The binder, a nanobody, covers a helical surface of the flagellar protein FliT from Desulfovibrionaceae, where a patch of leucines lies among acidic and basic side chains. Every structure here is modeled, and every verdict on binding is a prediction drawn from those models, not a measurement.

Target sequence: MDARRKTLNEVLEMGRRELKHLLAGDVMEAEELARERCDKAQQVLSGLDKESVQALEGELRAFDSLQRDLTAEASLLKDRVRDELTNLRKQSKRLAGYKVGAGFTKSGFNRSRFVSRTG

Starting nanobody: QVKLEESGGGLVQAGGSLRLSCAASERTLSNFGMAWFRQAPGAEREFVAVINSDGGSTYYADSVKGRFTISRDNAKVTVYLQMNNLKREDTAVYFCAVGPRYYYRFGPEYAYYWGQGTQVTVSS

Backbone model:
């Protein structure tokens, strides 16, 4: 009982550290902690009898609440990373066009023989 | 770096008022529930009040209902505790805490991060 409580509290502390990394955007550190935490959590949760579940109810409810928030924050971080990658790809395309525009600068914006609209 | 910094503690006479503030270092903490706990000398840390992330749901310990009011300013990522009609038994170190965004238990085991605490002393 005391060993399982100690281990479950260690899992909770690992999850709090993981959450700190998710909030800071430290993707690799959060992923590594999540893997280690998941393995340790499985060890302590495996084989719990009814008496142990009753004795650890507070820690188990705290674990469930923390897991829900970790999942939510990981999803938010994933979305932010995807958005940033999309923005960087757009900037890369603009820089490639800017390199073409360096030659374009020699001739000016609309100095080619094409004058876009006479209007 | 997650940091919670309490302020506003001090010495006050019984019947008086104080307002505690807790500023969070990370804007993303506005998505979580925030709470106040307190610890008197030689006692266990006990729940005082909690406010959910949306600012709509609050809960208080029976000993402070009607006297204390918790509120938050998500733009500043700050939680407040207005303490009125203070009694000598309110003397304690008050701790700010961050916890689940949908908080339905008020035990300290749910807290993710704690502040360093601010002393409130209620005299005669």

Residues are numbered sequentially along each chain, not by an antibody scheme. Target residues are marked as FliT's, and all others belong to the binder. Each mutant is built on and compared with the reference, the best design up to that point.

## Tyr112→Phe

When Tyr112→Phe is introduced, the predicted complex is much weaker. In CDR3, Tyr112 rests against FliT Leu19, Leu66 and Asp69, and hydrogen-bonds to that aspartate and the backbone of FliT Ser65. Phenylalanine keeps the ring, yet the mutant cannot be placed reliably, which suggests that the missing hydroxyl is an anchor.

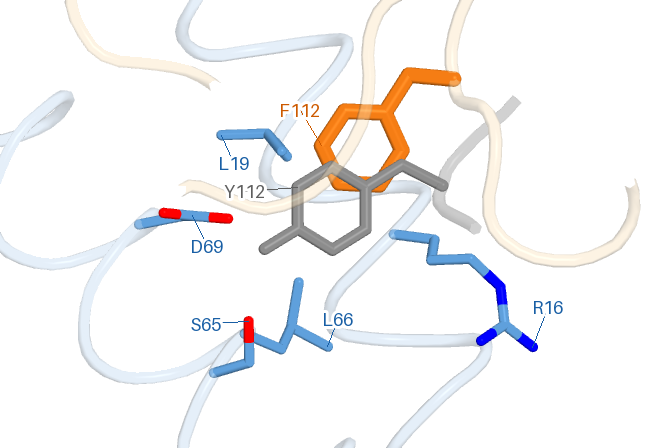
Tyr112→Phe is shown with the old side chain gray, the new one orange, and FliT Arg16, Leu19, Ser65, Leu66 and Asp69 blue. The close-ups each come from a single predicted structure, whose polar contacts are dashed; the discussion ignores those that don't recur across predictions.

## Glu109→Asp

With Glu109→Asp, predicted binding suffers. This CDR3 glutamate hydrogen-bonds through its backbone to FliT Arg16, whereas the mutant has no dependable binding mode. Aspartate keeps the charge but is one methylene shorter, so reach or loop geometry probably matters.

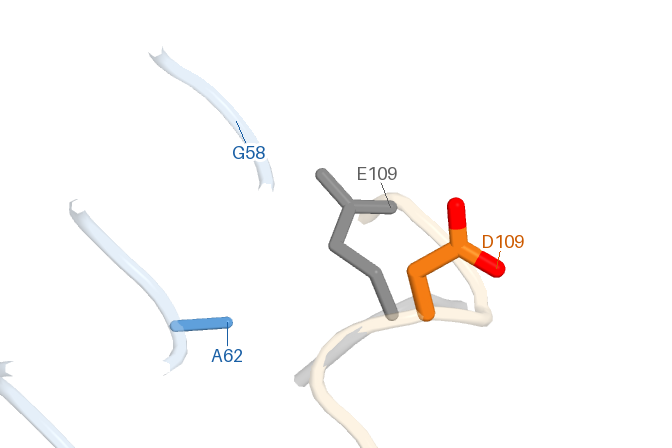
Glu109→Asp is laid onto the reference pose beside FliT Gly58 and Ala62.

## Tyr113→Glu

Checked in silico, Tyr113→Glu looks like a major downgrade. Tyr113, in CDR3, lies against FliT Leu19 and hydrogen-bonds to the backbone of FliT Arg16 and Lys20. Glutamate might seem suited to those basic neighbors, but no convincing complex emerges. The site appears to need a ring and a hydrogen-bond donor more than a complementary charge.

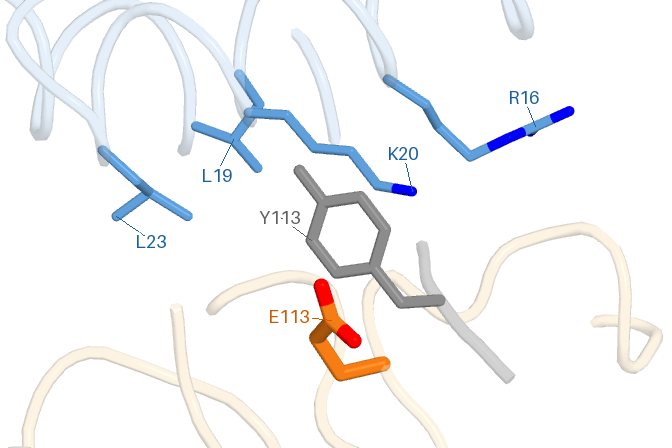
Tyr113→Glu appears with FliT Arg16, Leu19, Lys20 and Leu23.

## Pro100→Asn/Ala111→Gln

Here Pro100→Asn/Ala111→Gln is examined, and modeled binding is greatly diminished. Within CDR3, Pro100 leans on FliT Ser65 and the Ala111 backbone bonds to FliT Arg16. The mutant's placement is uncertain. Lost proline rigidity or crowding by glutamine could be responsible, and the pair does not separate them.

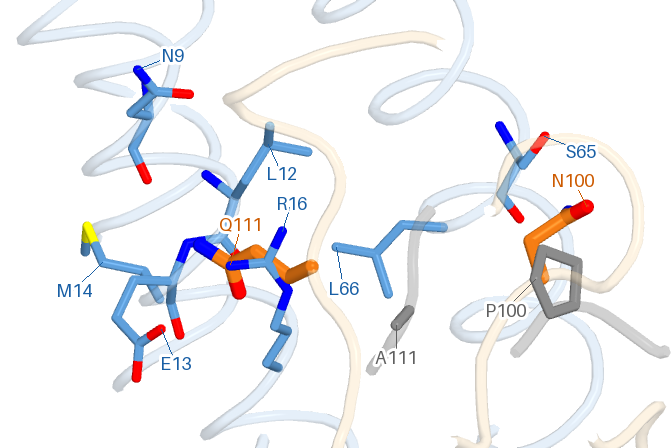
Pro100→Asn/Ala111→Gln is overlaid on the reference pose near FliT residues including Glu13, Arg16 and Ser65.

## Gly99→Arg/Ala111→Tyr

Scored against the target, Gly99→Arg/Ala111→Tyr shows a large loss in predicted affinity. Gly99 only grazes FliT Asp69, and Ala111 meets FliT Arg16 through its backbone. With both small CDR3 residues made bulky, the model finds no trustworthy arrangement, perhaps because the loop cannot keep its shape.

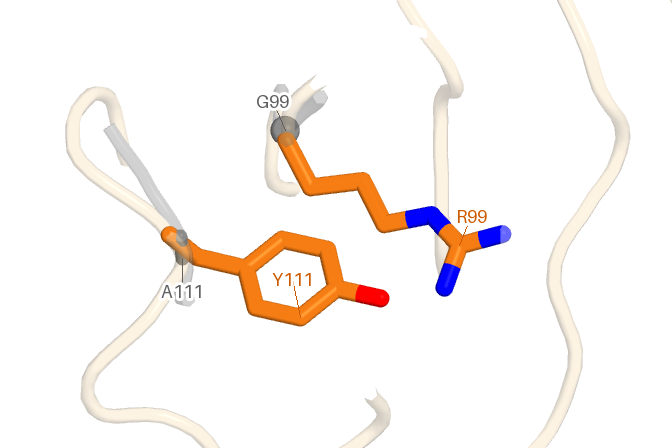
Gly99→Arg/Ala111→Tyr is laid onto the reference pose, with no FliT residue close enough to draw.

## Thr28→Val/Arg105→Tyr

The modeled grip of Thr28→Val/Arg105→Tyr loosens sharply. Thr28 in CDR1 just brushes FliT Leu23, and Arg105 in CDR3 has no lasting contact. The mutant has no reliable pose, a result these marginal contacts do not explain.

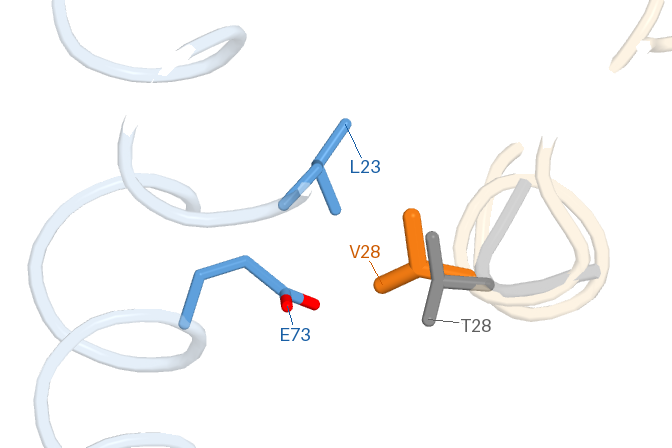
Thr28→Val is superimposed on the reference pose beside FliT Leu23 and Glu73.

## Thr28→Leu/Gly99→Lys

When Thr28→Leu/Gly99→Lys is introduced, the computed complex is far weaker. The original residues hardly reach FliT Leu23 and Asp69, respectively. Leucine and lysine look like chemical matches for those partners, yet the mutant does not dock convincingly. Both mutants that replace Gly99 fare badly, hinting at a need for glycine, though neither isolates it.

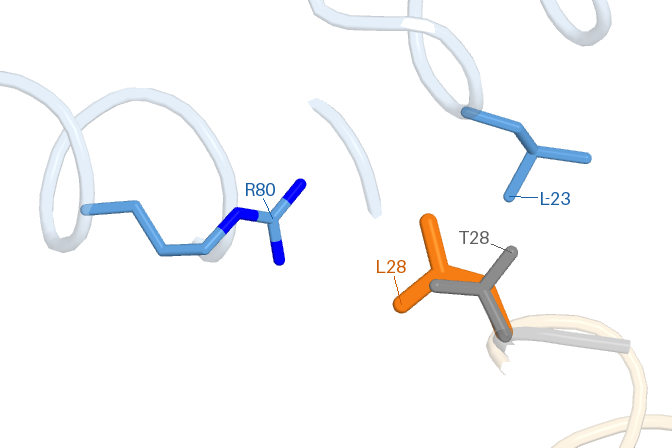
Thr28→Leu is laid onto the reference pose with FliT Leu23 and Arg80.

## Tyr110→Phe

With Tyr110→Phe, predicted binding improves. Either ring at this CDR3 position sits against FliT Arg61, Ala62 and Ser65, so the contacts alone do not explain the gain. Unlike Tyr112, this tyrosine makes no hydrogen bond to the target, and shedding its hydroxyl may make burial cheaper. This mutant becomes the reference.

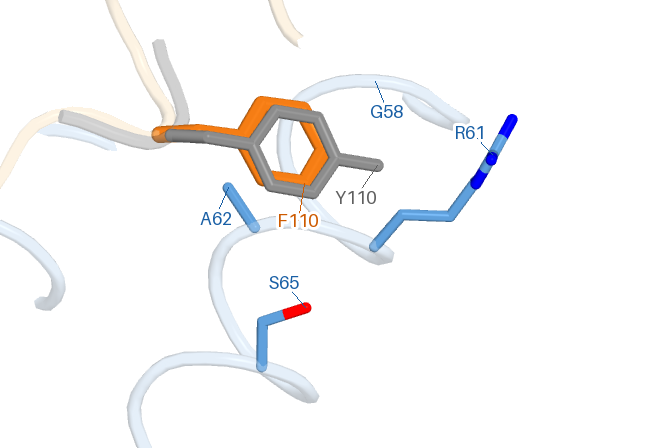
Tyr110→Phe is shown against FliT Gly58, Arg61, Ala62 and Ser65.

## Glu109→Ile

Checked in silico, Glu109→Ile looks like a severe downgrade. In this reference, Glu109 lies along FliT Gly58 and Ala62 while keeping its backbone bond to FliT Arg16. Isoleucine leaves the complex poorly defined. Together with the aspartate result, this suggests that neither charge alone nor hydrophobic bulk replaces glutamate's long, flexible side chain.

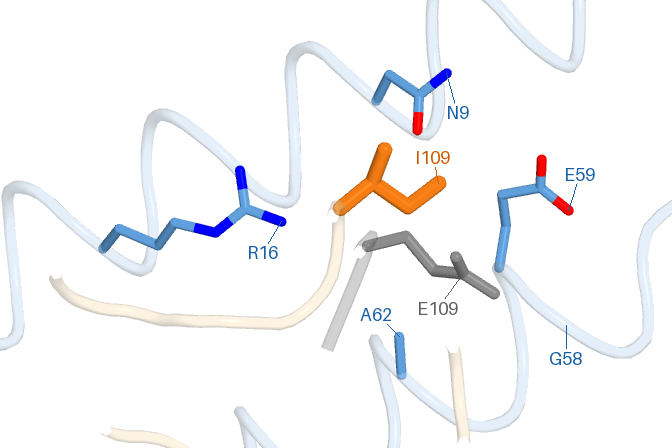
Glu109→Ile is overlaid on the reference pose near FliT Asn9, Arg16, Gly58, Glu59 and Ala62.

## Asn31→Arg

Here Asn31→Arg is examined, and predicted binding is greatly enhanced. Asn31 in CDR1 only skims FliT Glu73 and Leu76, whereas arginine forms a salt bridge with the glutamate and packs against the leucine. Thr28 also settles onto FliT Leu23. The added reach and charge apparently outweigh any repulsion from nearby FliT Arg80. Arg31 joins Phe110 in the reference.

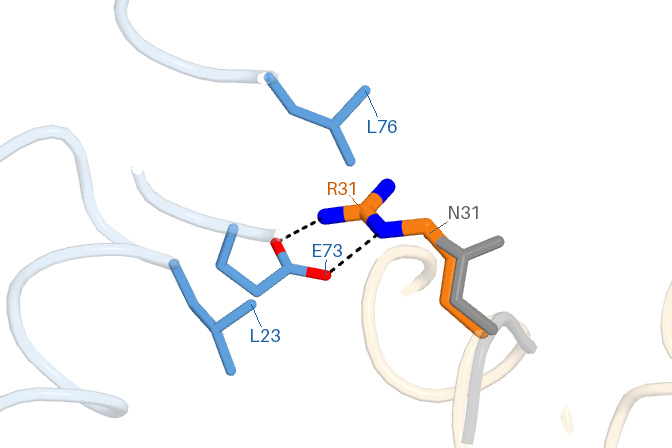
Asn31→Arg appears with FliT Leu23, Glu73 and Leu76.

## Glu109→Ile alongside Arg31

Scored against the target in this background, Glu109→Ile gives a large loss in computed affinity. Glutamate's contacts with FliT Arg16, Gly58 and Ala62 again give way to an unresolved pose. The new CDR1 salt bridge does not seem to compensate.

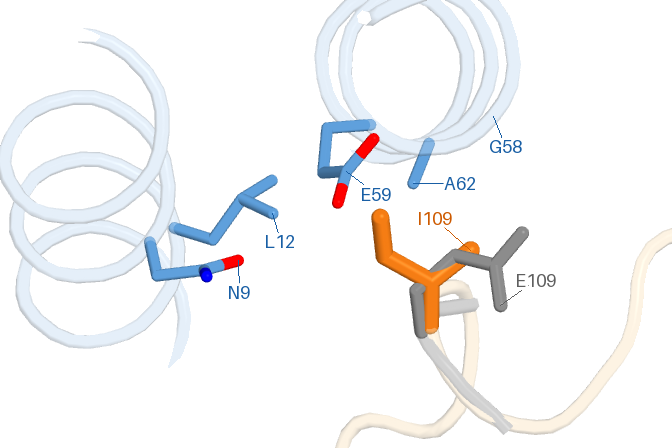
Glu109→Ile is laid onto the reference pose among FliT Asn9, Leu12, Gly58, Glu59 and Ala62.

## Phe32→Tyr

The predicted grip of Phe32→Tyr loosens. Phe32 in CDR1 spans FliT Leu19, Leu23, Asp69 and Glu73. Tyrosine keeps the acidic neighbors and hydrogen-bonds to FliT Glu73, but leaves the leucines, while Thr28 loses its packing against FliT Leu23. The polar gain probably fails to repay the hydrophobic loss.

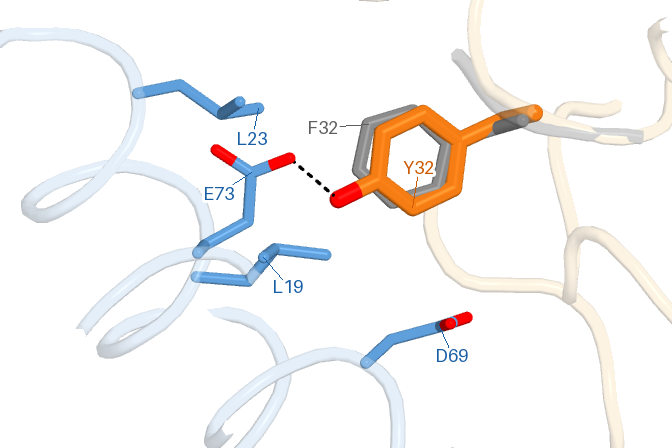
Phe32→Tyr is shown with FliT Leu19, Leu23, Asp69 and Glu73.

## Thr28→Ala/Tyr113→Arg

When Thr28→Ala/Tyr113→Arg is introduced, the modeled complex is much weaker. Neither new residue stays in contact, so position 28 gives up FliT Leu23 and position 113 gives up FliT Arg16, Leu19 and Lys20. The binder shifts, also parting Val2 from FliT Lys20 and Tyr112 from FliT Arg16. Given Tyr113→Glu, losing the tyrosine is the likelier cause, although alanine may contribute.

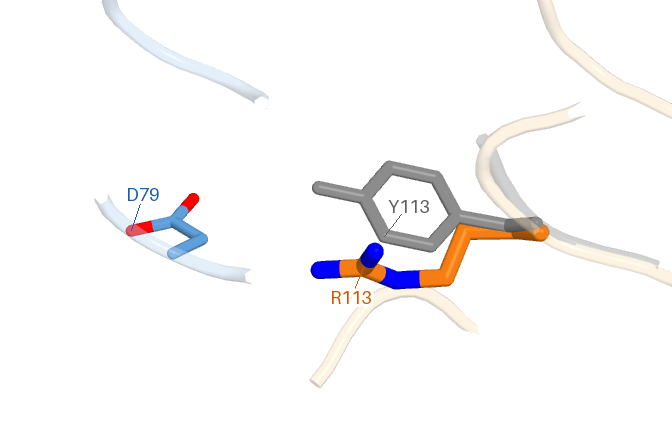
Tyr113→Arg is shown near FliT Asp79, with the old binder laid onto the new pose.

## Thr28→Gly/Arg105→Gly

With Thr28→Gly/Arg105→Gly, computed binding improves. In the reference, Thr28 rests on FliT Leu23 and Arg105 sits near the like-charged FliT Arg61. The glycines scarcely touch those partners, but their neighbors engage. Leu29 takes up FliT Leu23 as Phe32 releases it, and Tyr104 packs against FliT Ser65 and bonds through its backbone to FliT Arg61. Reduced repulsion, freer loops or both may explain the gain. Both mutations are carried forward.

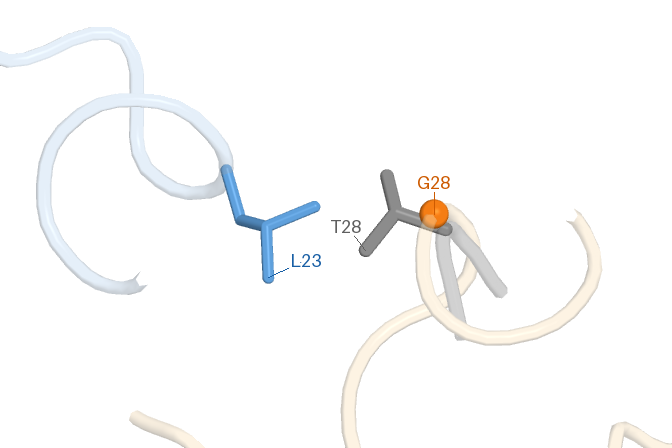
Thr28→Gly appears beside FliT Leu23.

## Gly107→Asp

Checked in silico, Gly107→Asp looks like a downgrade. Neither residue at this CDR3 position holds a steady contact with the target. However, Tyr104 loses its bond to FliT Arg61 and Glu109 comes off FliT Ala62, which points to an indirect effect on loop shape.

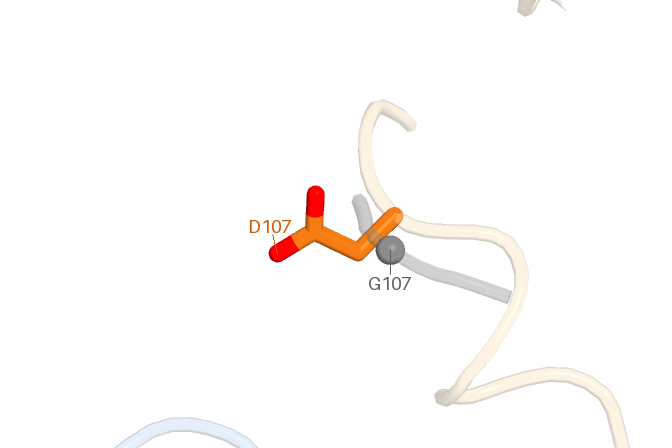
Gly107→Asp is shown with no FliT residue near enough to draw.

## Glu109→Ile alongside Gly28 and Gly105

Here Glu109→Ile is examined on the updated reference, and predicted binding is greatly diminished. Glutamate still meets FliT Arg16, Gly58 and Ala62, and isoleucine again yields no credible placement. The preference therefore persists through changes to both loops.

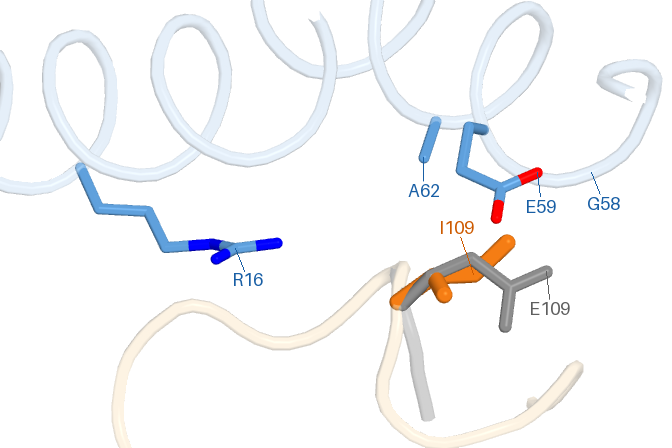
Glu109→Ile is superimposed on the reference pose with FliT Arg16, Gly58, Glu59 and Ala62.

## Pro100→Tyr

Scored against the target, Pro100→Tyr shows a large loss in expected affinity. Proline fits against FliT Ser65, while the tyrosine mutant has no well-defined pose. Consistent with the earlier pair containing Pro100→Asn, this suggests that a compact, rigid residue helps position CDR3.

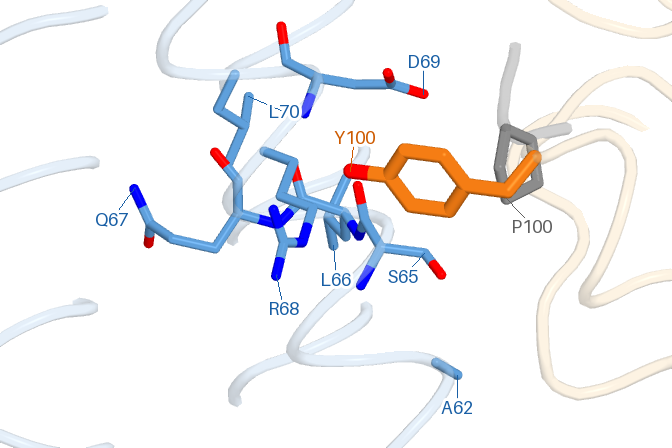
Pro100→Tyr is laid onto the reference pose near FliT residues including Ser65, Leu66, Arg68 and Asp69.

## The resulting design

The best design carries Thr28→Gly/Asn31→Arg/Arg105→Gly/Tyr110→Phe. It is predicted to bind far better than the starting nanobody, and its interface is modeled with confidence.

Final sequence: QVKLEESGGGLVQAGGSLRLSCAASERGLSRFGMAWFRQAPGAEREFVAVINSDGGSTYYADSVKGRFTISRDNAKVTVYLQMNNLKREDTAVYFCAVGPRYYYGFGPEFAYYWGQGTQVTVSS

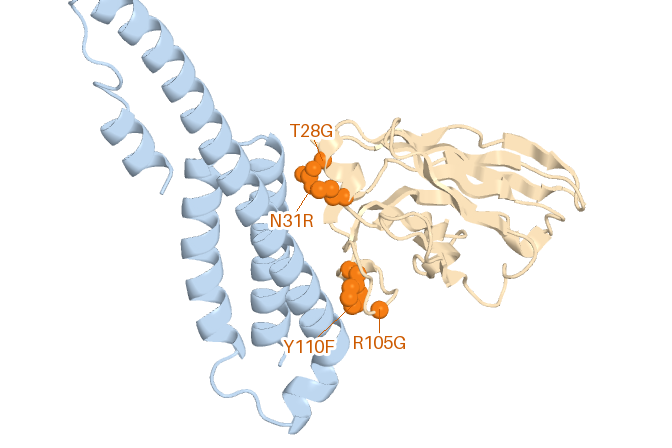
The whole final complex shows FliT in pale blue and the binder in pale orange, with side chains that differ from the start as orange spheres.

## What this surface favors

The predictions favor an interface carried by CDR3 aromatics. Tyrosine suits positions 112 and 113, where it combines hydrogen bonding with packing around FliT Leu19. Phenylalanine is preferred where the ring only packs, at 110 and at CDR1 position 32. Proline at 100 and glutamate at 109 outperform every replacement tried.

Long, positive side chains suit the acidic patch: Arg31 pairs with FliT Glu73, and Arg101, never varied, pairs with FliT Asp69 and Glu73. Glycines at 28 and 105 are favored as a pair, possibly in part because a positive charge near FliT Arg61 is removed.

The models argue against removing the Tyr112 hydroxyl, adding one at 32, placing a charge at 113, or putting aspartate at 107. Larger residues at 99 and 111 also look risky, although that evidence comes only from paired mutations.